The binder covers a surface of Ligilactobacillus thioredoxin centered on an exposed loop tryptophan and the proline-rich start of the helix that follows it. Lysine, arginine and a short acidic stretch supply charge around this center, and a neighboring loop adds hydrophobic side chains. The binder is an antibody Fv made of VH and VL.

Target sequence: MVKRLTDDNFKKETSNGFSLVAFIAPWCPPCKRQAPVIDELDSEVGKLITVGRLDTDENPETSKEFSIMTIPTMMLLKDGKKVKQLTGFHNKEELIGMVGKYMTSKKHLFRKEFSND

Starting design: VH: EVQLVESGGGLVQPGGSLRLSCAASGFTFSDEFMNWVRQAPGKGLEWVGEIELKSFGYTTHYAESVKGRFTISRDDSKNSLYLQMNSLKTEDTAVYYCARYNNELDPSGKWTNGFDPWGQGTTVTVSS VL: DIVMTQTPLSLSVTPGQPASISCKSSQSLVNILGQTHLNWVLQKPGQSPQRLIYEASNRASGVPDRFSGSGSGTDFTLKISRVEAEDVGVYYCMQLGRPRTFGQGTKLEIK

Predicted structure:
């Protein structure tokens, strides 16, 4: 299940390994299209990485820390540090591709596992 | 046409329970955040709570005055929103409205964030 | 909770004259993305509430252009340039953060 991230738990939940965080808000129509894609992504890769979502209106401290200026924004973190972000709506294949690109030896295994469709 | 129709209001004694329903039609109910708002006799509007989408974990939010006593739920297969009210108090006496959180783009590219539509309301009277 | 304070609580206006309603929030309604989470809602006598203005200044569909909203931060104004008989009712400002809160309402009547 996609983790609900807040200003209070963000550091704890993303400090180790890879995390994909969706910065969204309920009032945002493209975020509503993005949310089911994030659920689907979590069902496929949630055992390998942390998949989370964060409401930018309710969590301004984290949103400010990462300079979030538009939503939806998908952010890949390694050990709590931003390594890449994508703004706007992105489909599952784009997000899997981004994750695979930035994982080292697991990138190779990750891409092979998903490209054998 | 977009419609919300509340039902289930009535007279109940303090400490009692009541379940309100809101039937939605004319839009894709499972894509919309839903809210309850109440209005005590002769008083203003008071937000009661909200339930988010399945893809947002069906997370609920409540006004402090009802937290722990009221539970919002939804059944997307029946296009229905519910409010379970327990441990009712006389100050819970009100007309209860359901409302859709509308967030469409207007012609100028701005989001129309706000409640639209509202239902007709259902009356709850908590009295001994 | 964000407290929303409306003034005046009651208005009596001669038809054709302007009206102005103030709403003040206890903290800024501008989010980190620059959006202003302020609505105006009208409840006509015997009716359900209806949306009038969204994002402080934008008229909802079907709302006449004699209604205008302005303001940012904590201070907001709803103006009616020429009051008509159909404008009677109670006007509420509402902020969309959680918990969502309304002002006390301003009752508009015709003299």

All structures and binding outcomes described here come from computational prediction, not from measurement. Residues are numbered sequentially along each chain, and those without a VH or VL label belong to the target.

In the starting design, CDR-H3 and CDR-L1 surround target Trp27. CDR-H1 meets Pro26 and Lys32, CDR-H2 extends from Arg4 to the helix at Ala35 and Pro36, and VL faces the acidic Asp55, Asp57 and Glu58. Each variant is built on the working design, meaning the best design so far, and is compared with it.

The first variant combines VH Asn103Glu, VH Asn113Trp and VL Arg98Lys and is predicted to bind far worse. In the starting design, VH Asn103 hydrogen-bonds to Lys32 and to the backbone of Pro26 and Trp27, VH Asn113 rests against Trp27, and VL Arg98 forms salt bridges with Asp55 and Glu58. The variant cannot be placed reliably on the target, so the loss cannot be traced to particular contacts.

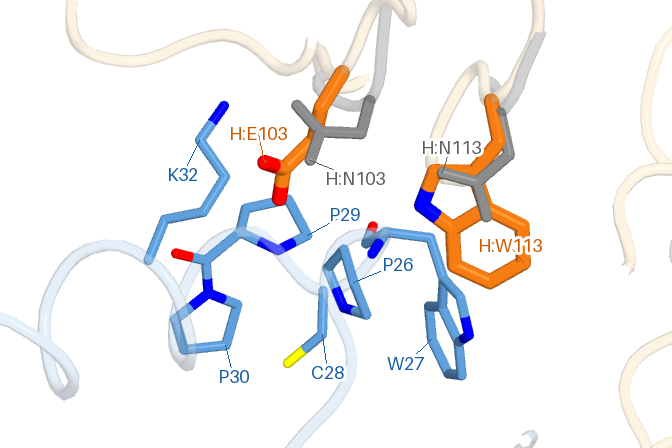
VH Asn103Glu and VH Asn113Trp are overlaid on the earlier pose near target Pro26, Trp27 and Lys32, with old side chains in gray, new ones in orange and target residues in blue. The close-ups each come from a single predicted structure, whose polar contacts are dashed; the discussion ignores those that don't recur across predictions.

VL Leu33Phe leaves predicted binding essentially unchanged. The leucine touches Trp27, Met69 and Ile71, and the larger ring keeps these contacts while reaching Thr56, Ile68 and Thr70. The site evidently has room for an aromatic group, but the wider contact brings no clear benefit here, and the starting design is retained.

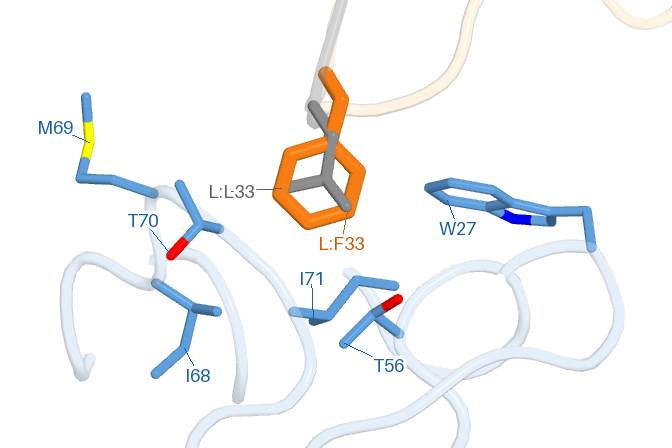
VL Leu33Phe is shown with target Trp27, Thr56 and Ile68 through Ile71.

Together, VH Ser55Trp and VH Trp111Ile are computed to be unfavorable. VH Ser55 sits against Ala35 and Pro36 and makes a backbone hydrogen bond to Arg53, while VH Trp111 lies along Trp27 through Pro30. No dependable binding geometry emerges for the variant. Crowding beside the helix and loss of a broad surface over the prolines are both plausible causes.

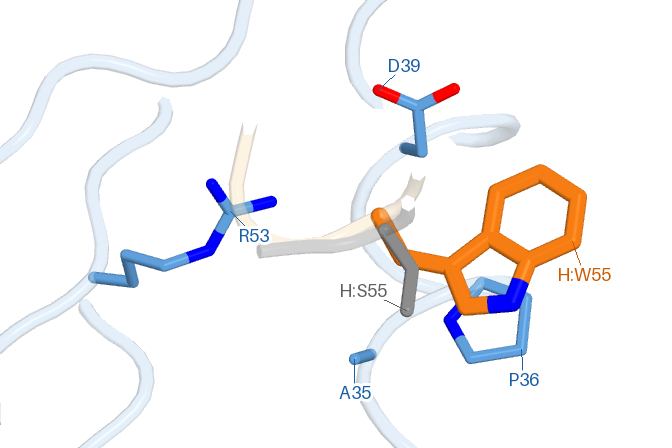
VH Ser55Trp is shown with target Ala35, Pro36, Asp39 and Arg53.

With VH Asn113Leu, predicted binding stays about the same. Leucine lies against Trp27 just as asparagine does, suggesting that this contact does not need an amide. Elsewhere, the hydrogen bonds from VH Asn103 to the Pro26 backbone and from VL His37 to Asp57 drop out, as does the contact of VH Trp111 with Pro30, at no evident net cost. The mutation is not kept.

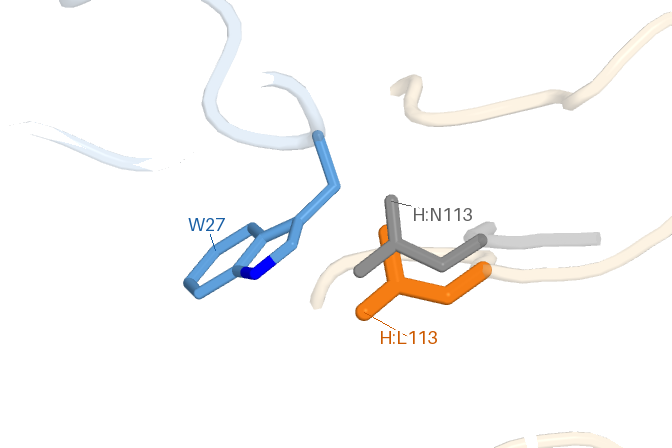
VH Asn113Leu is shown beside target Trp27.

A variant carrying VH Phe56Thr and VL Leu33Val is predicted to bind much worse. VH Phe56 normally rests on Ile24, Pro26 and Ala35, and VL Leu33 on Trp27, Met69 and Ile71. Both replacements are smaller and may leave these hydrophobic patches poorly covered, although the modelled complex is too uncertain to show this.

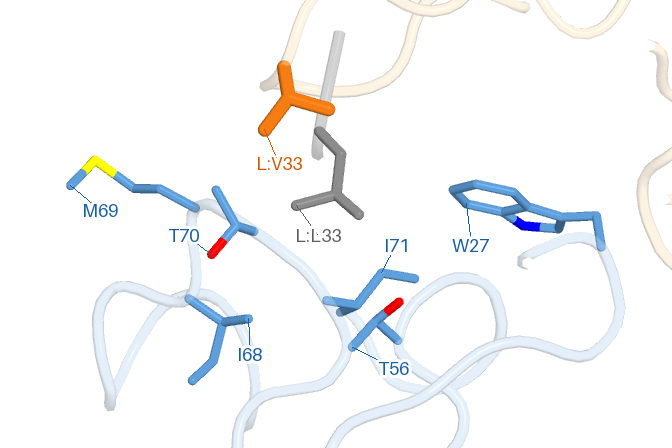
VL Leu33Val is overlaid on the earlier pose near target Trp27, Met69 and Ile71.

The combination of VH Asp31Ser, VL Leu33Phe and VL Gly97Phe is predicted to bind far better. VH Ser31 preserves the backbone hydrogen bond to Lys32, and VL Phe33 again spreads over the loop from Ile68 to Ile71. VL Phe97 leans on Asp57, where glycine has no lasting contact, and VL Ile32 now also touches Pro60. Because VL Leu33Phe is neutral alone, the gain probably involves one or both of the other mutations. All three enter the working design.

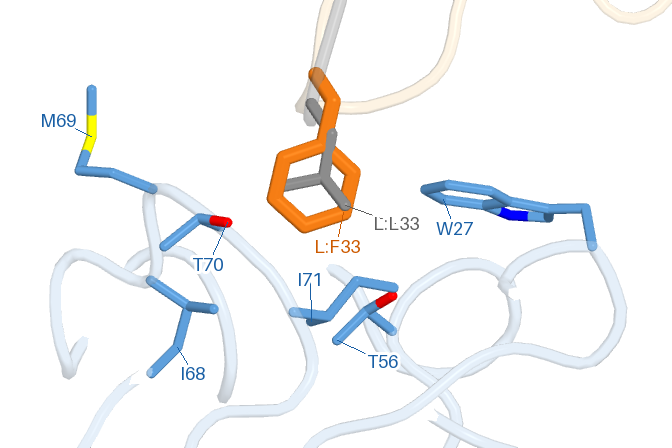
VL Leu33Phe is shown among target Trp27, Thr56, Met69 and Ile71.

Pairing VH Glu32Gln with VL Asn31His is computed to be strongly unfavorable. Neutral VH Gln32 gives up the salt bridge to Lys32 and only grazes it, whereas VL His31 keeps the hydrogen bond to Asp57 and adds contact with Trp27. Among the wider shifts, VH Ser31 loses its bond to Lys32, and VH Glu52 leaves its salt bridge with Arg4 and approaches the like-charged Asp55. Poorer charge matching may outweigh gains such as a new hydrogen bond from VH Ser55 to Asp39.

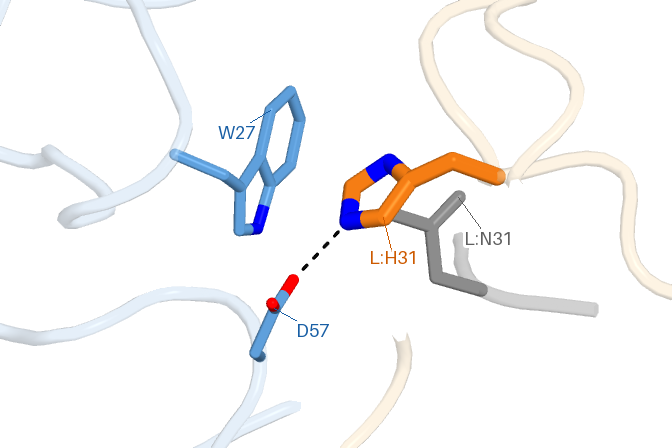
VL Asn31His is shown with target Trp27 and Asp57.

With VH Ser31Asp, VH Asn113Trp and VL Arg98Lys, the Fv is predicted to bind worse. VH Asp31 retains the backbone bond to Lys32. VH Trp113 still meets Trp27, but VH Trp111 loses Trp27 and Pro30 and VH Asn103 loses Pro29, which suggests crowding within CDR-H3. VL Lys98 pairs with Glu58 only, whereas arginine's broader charged group also engages Asp55. The individual effects are not separated.

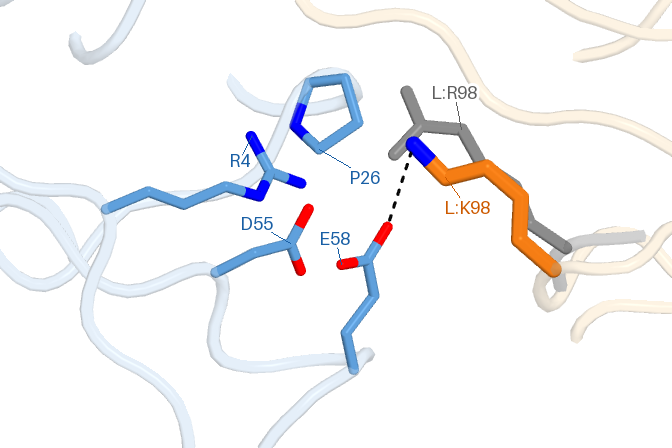
VL Arg98Lys is shown with target Arg4, Pro26, Asp55 and Glu58.

VH Ser55Met, VL Asn31Glu and VL Arg98Phe are jointly computed to be highly unfavorable. In the working design, VL Asn31 hydrogen-bonds to Asp57 and VL Arg98 pairs with the acids on either side. The variant has no trustworthy docked structure, but adding a negative charge and removing a positive one would be expected to suit this acidic stretch poorly. Methionine may also crowd the helix beside VH Ser55.

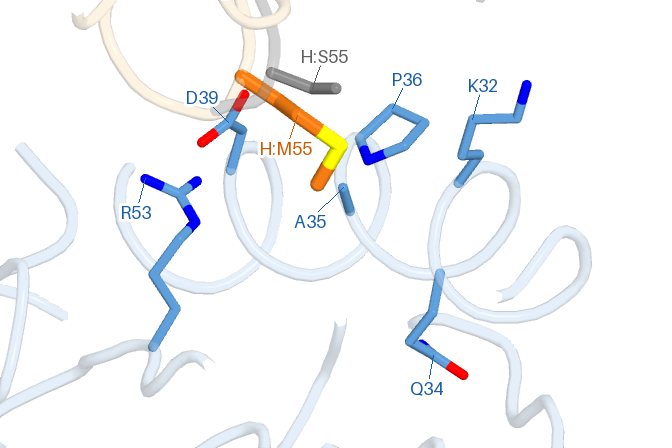
VH Ser55Met is overlaid on the earlier pose near target Ala35, Pro36, Asp39 and Arg53.

The single mutation VH Phe33Ile yields a variant predicted to bind far worse. The phenylalanine touches both Pro26 and Lys32 in the working design, while isoleucine reaches only Pro26. VH Glu52 also ends up near the negative Asp55. The flat ring may therefore both fill this part of the interface and help position its neighbors.

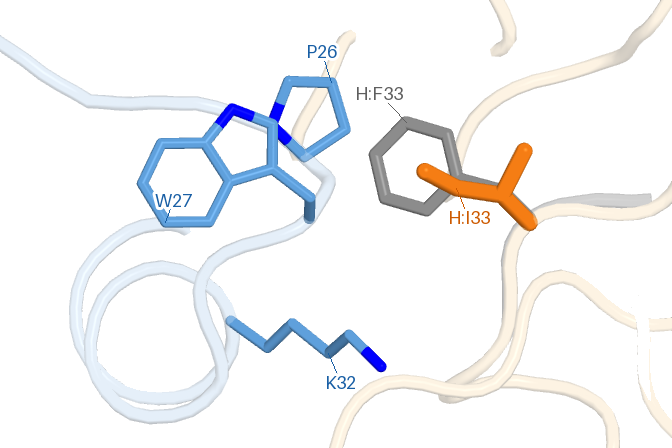
VH Phe33Ile is shown with target Pro26, Trp27 and Lys32.

VH Ser31Gln is computed to be roughly neutral. Glutamine makes the same backbone hydrogen bond to Lys32 as serine and aspartate, consistent with a contact that depends little on the side chain. The working design keeps serine.

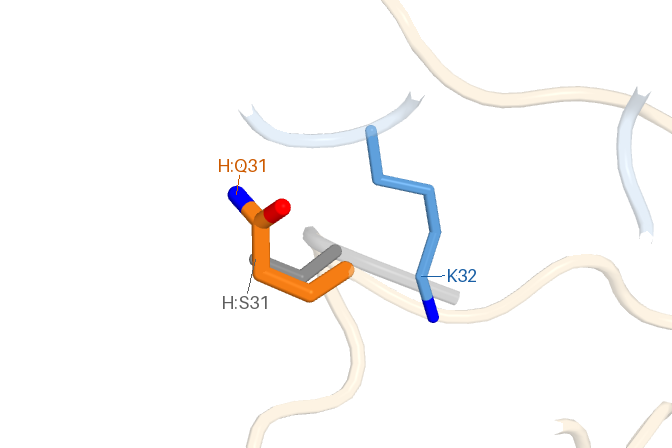
VH Ser31Gln is shown beside target Lys32.

The VL Gln35Arg variant is predicted to bind better. Both side chains lie against Trp27, and in the variant VH Trp111 gains contact with Cys28 while VH Asn113 loses Trp27. A positive charge can interact favorably with an indole ring, which may account for the gain, although the contacts do not establish it. The mutation is carried forward.

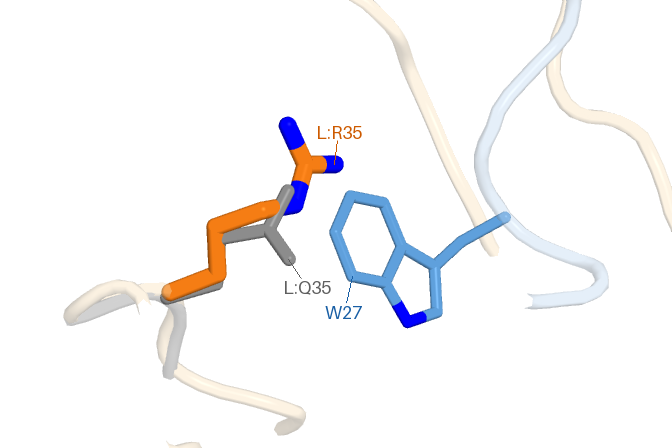
VL Gln35Arg is shown beside target Trp27.

Introducing VH Tyr58Gly and VH Leu105Gln is computed to be favorable. Neither position holds a persistent contact with the target before or after. However, VH Phe56 gains contacts with Ala25, Cys31 and Lys32, while VH Leu53 loses Lys32. The effect appears indirect, perhaps a change in loop shape that seats the ring more fully, and cannot be assigned to either mutation. Both join the working design.

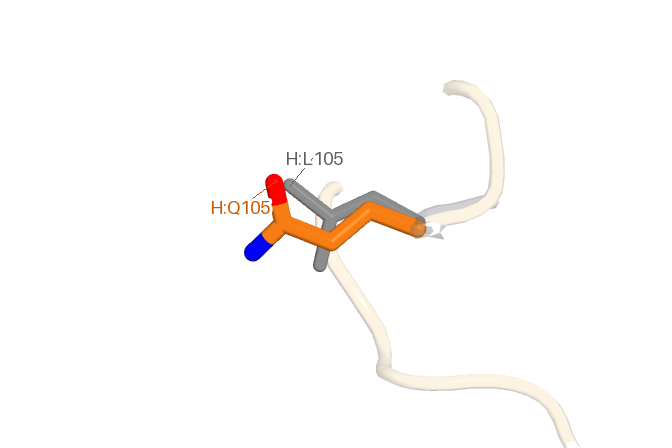
VH Leu105Gln is shown with no target residue close enough to be drawn.

A variant with VH Ser55Val, VH Tyr101Ile and VL Arg98Pro is predicted to bind much worse. The mutations replace a small residue against Ala35 and Pro36, an aromatic ring against Pro26 and Trp27, and the charged partner of Asp55 and Glu58. Any of these changes could contribute, and the variant's placement is too uncertain to define new contacts.

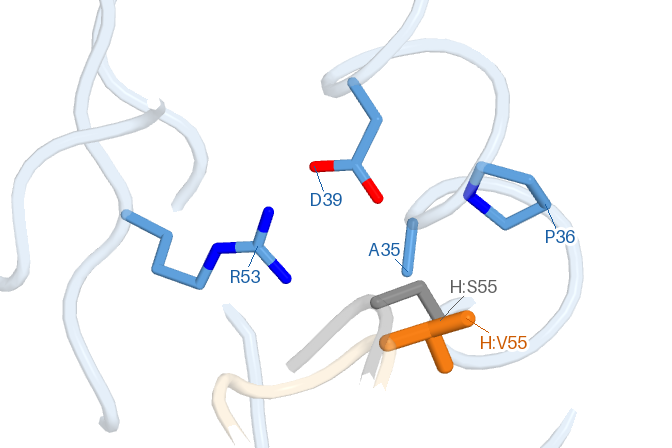
VH Ser55Val is shown with target Ala35, Pro36, Asp39 and Arg53.

The set of VH Glu32Val, VH Thr59Gln and VH Trp111Met is computed to be unfavorable. VH Val32 cannot form the salt bridge to Lys32, and VH Met111 keeps Trp27 and Pro29 but loses Cys28 and Pro30. VH Gln59 preserves threonine's hydrogen bond and packing with Arg4, so the other two mutations seem likelier causes. VH Ser31 also loses its bond to Lys32, and VH Tyr101 parts from Trp27.

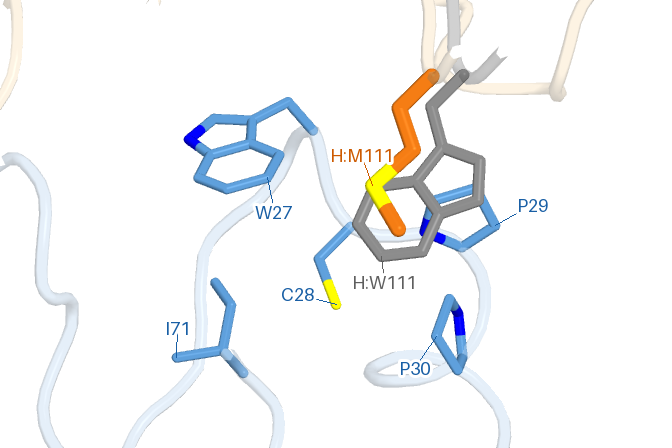
VH Trp111Met is shown with target Trp27 through Pro30 and Ile71.

On its own, VH Asn103Glu is computed to be strongly unfavorable. Glutamate still touches Trp27, Pro29 and Lys32 and turns the hydrogen bond with Lys32 into a salt bridge, but the bond to the Pro26 backbone disappears. An amide can donate a hydrogen bond to a backbone carbonyl and a carboxylate cannot, so the new charge pair probably fails to repay that loss and the cost of burying a charge. The same effect may contribute in the first variant.

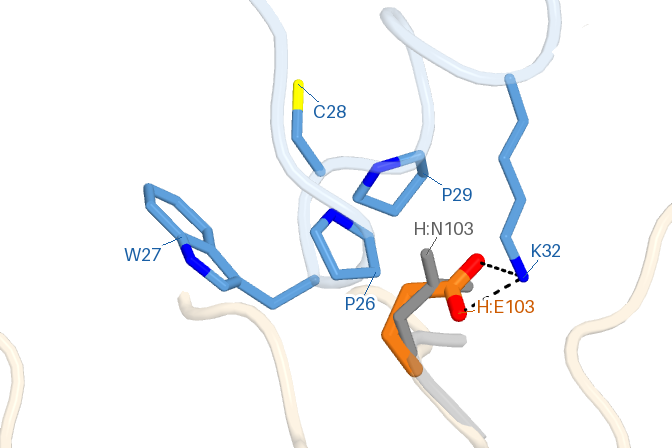
VH Asn103Glu is shown with target Pro26, Trp27, Pro29 and Lys32.

The best design overall carries VH Asp31Ser, VH Tyr58Gly, VH Leu105Gln, VL Leu33Phe, VL Gln35Arg and VL Gly97Phe. It is predicted to bind far better than the starting design, and its interface is modelled with confidence.

Final design: VH: EVQLVESGGGLVQPGGSLRLSCAASGFTFSSEFMNWVRQAPGKGLEWVGEIELKSFGGTTHYAESVKGRFTISRDDSKNSLYLQMNSLKTEDTAVYYCARYNNEQDPSGKWTNGFDPWGQGTTVTVSS VL: DIVMTQTPLSLSVTPGQPASISCKSSQSLVNIFGRTHLNWVLQKPGQSPQRLIYEASNRASGVPDRFSGSGSGTDFTLKISRVEAEDVGVYYCMQLFRPRTFGQGTKLEIK

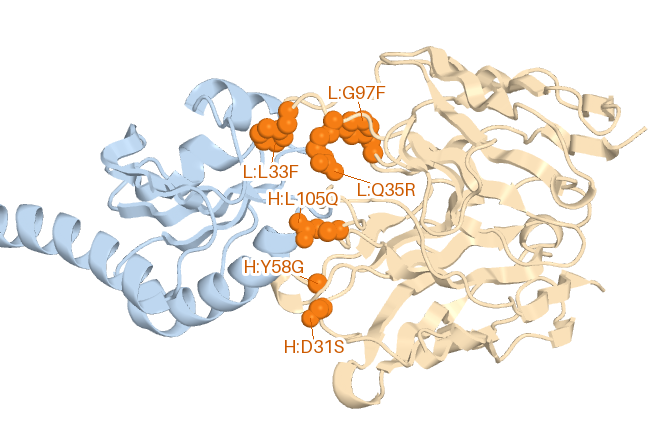
The whole final complex is shown with the target in pale blue, the binder in pale orange and the side chains that differ from the start as orange spheres.

Against this target, the predictions favor broad aromatic side chains around Trp27 and the nearby prolines, supplied by VH Phe33, VH Phe56, VH Tyr101 and VH Trp111. Of these, only VH Phe33 is tested alone, but every variant that replaces one of them is predicted to bind worse. Also against Trp27, VL position 35 favors arginine over glutamine, and VL position 33 accepts leucine or phenylalanine. VL Phe97 beside Asp57, and VH Gly58 and VH Gln105 outside the contact surface, are supported as parts of favorable combinations.

Around this center, the predictions favor matched polar partners: acidic VH Glu32 for Lys32, acidic VH Glu52 for Arg4, VL Arg98 for Asp55 and Glu58, and the hydrogen-bonding VL Asn31 and VL His37 for Asp57. VH position 103 favors a neutral amide that can bond to the target backbone, whereas glutamine at VH position 31 and leucine at VH position 113 make little difference. The clearest changes to avoid are a carboxylate at VH position 103 and loss of the ring at VH position 33. On the weaker evidence of combined mutations, the predictions also disfavor enlarging VH Ser55, placing tryptophan at VH position 113, and breaking the salt bridges to Lys32 or the acidic stretch.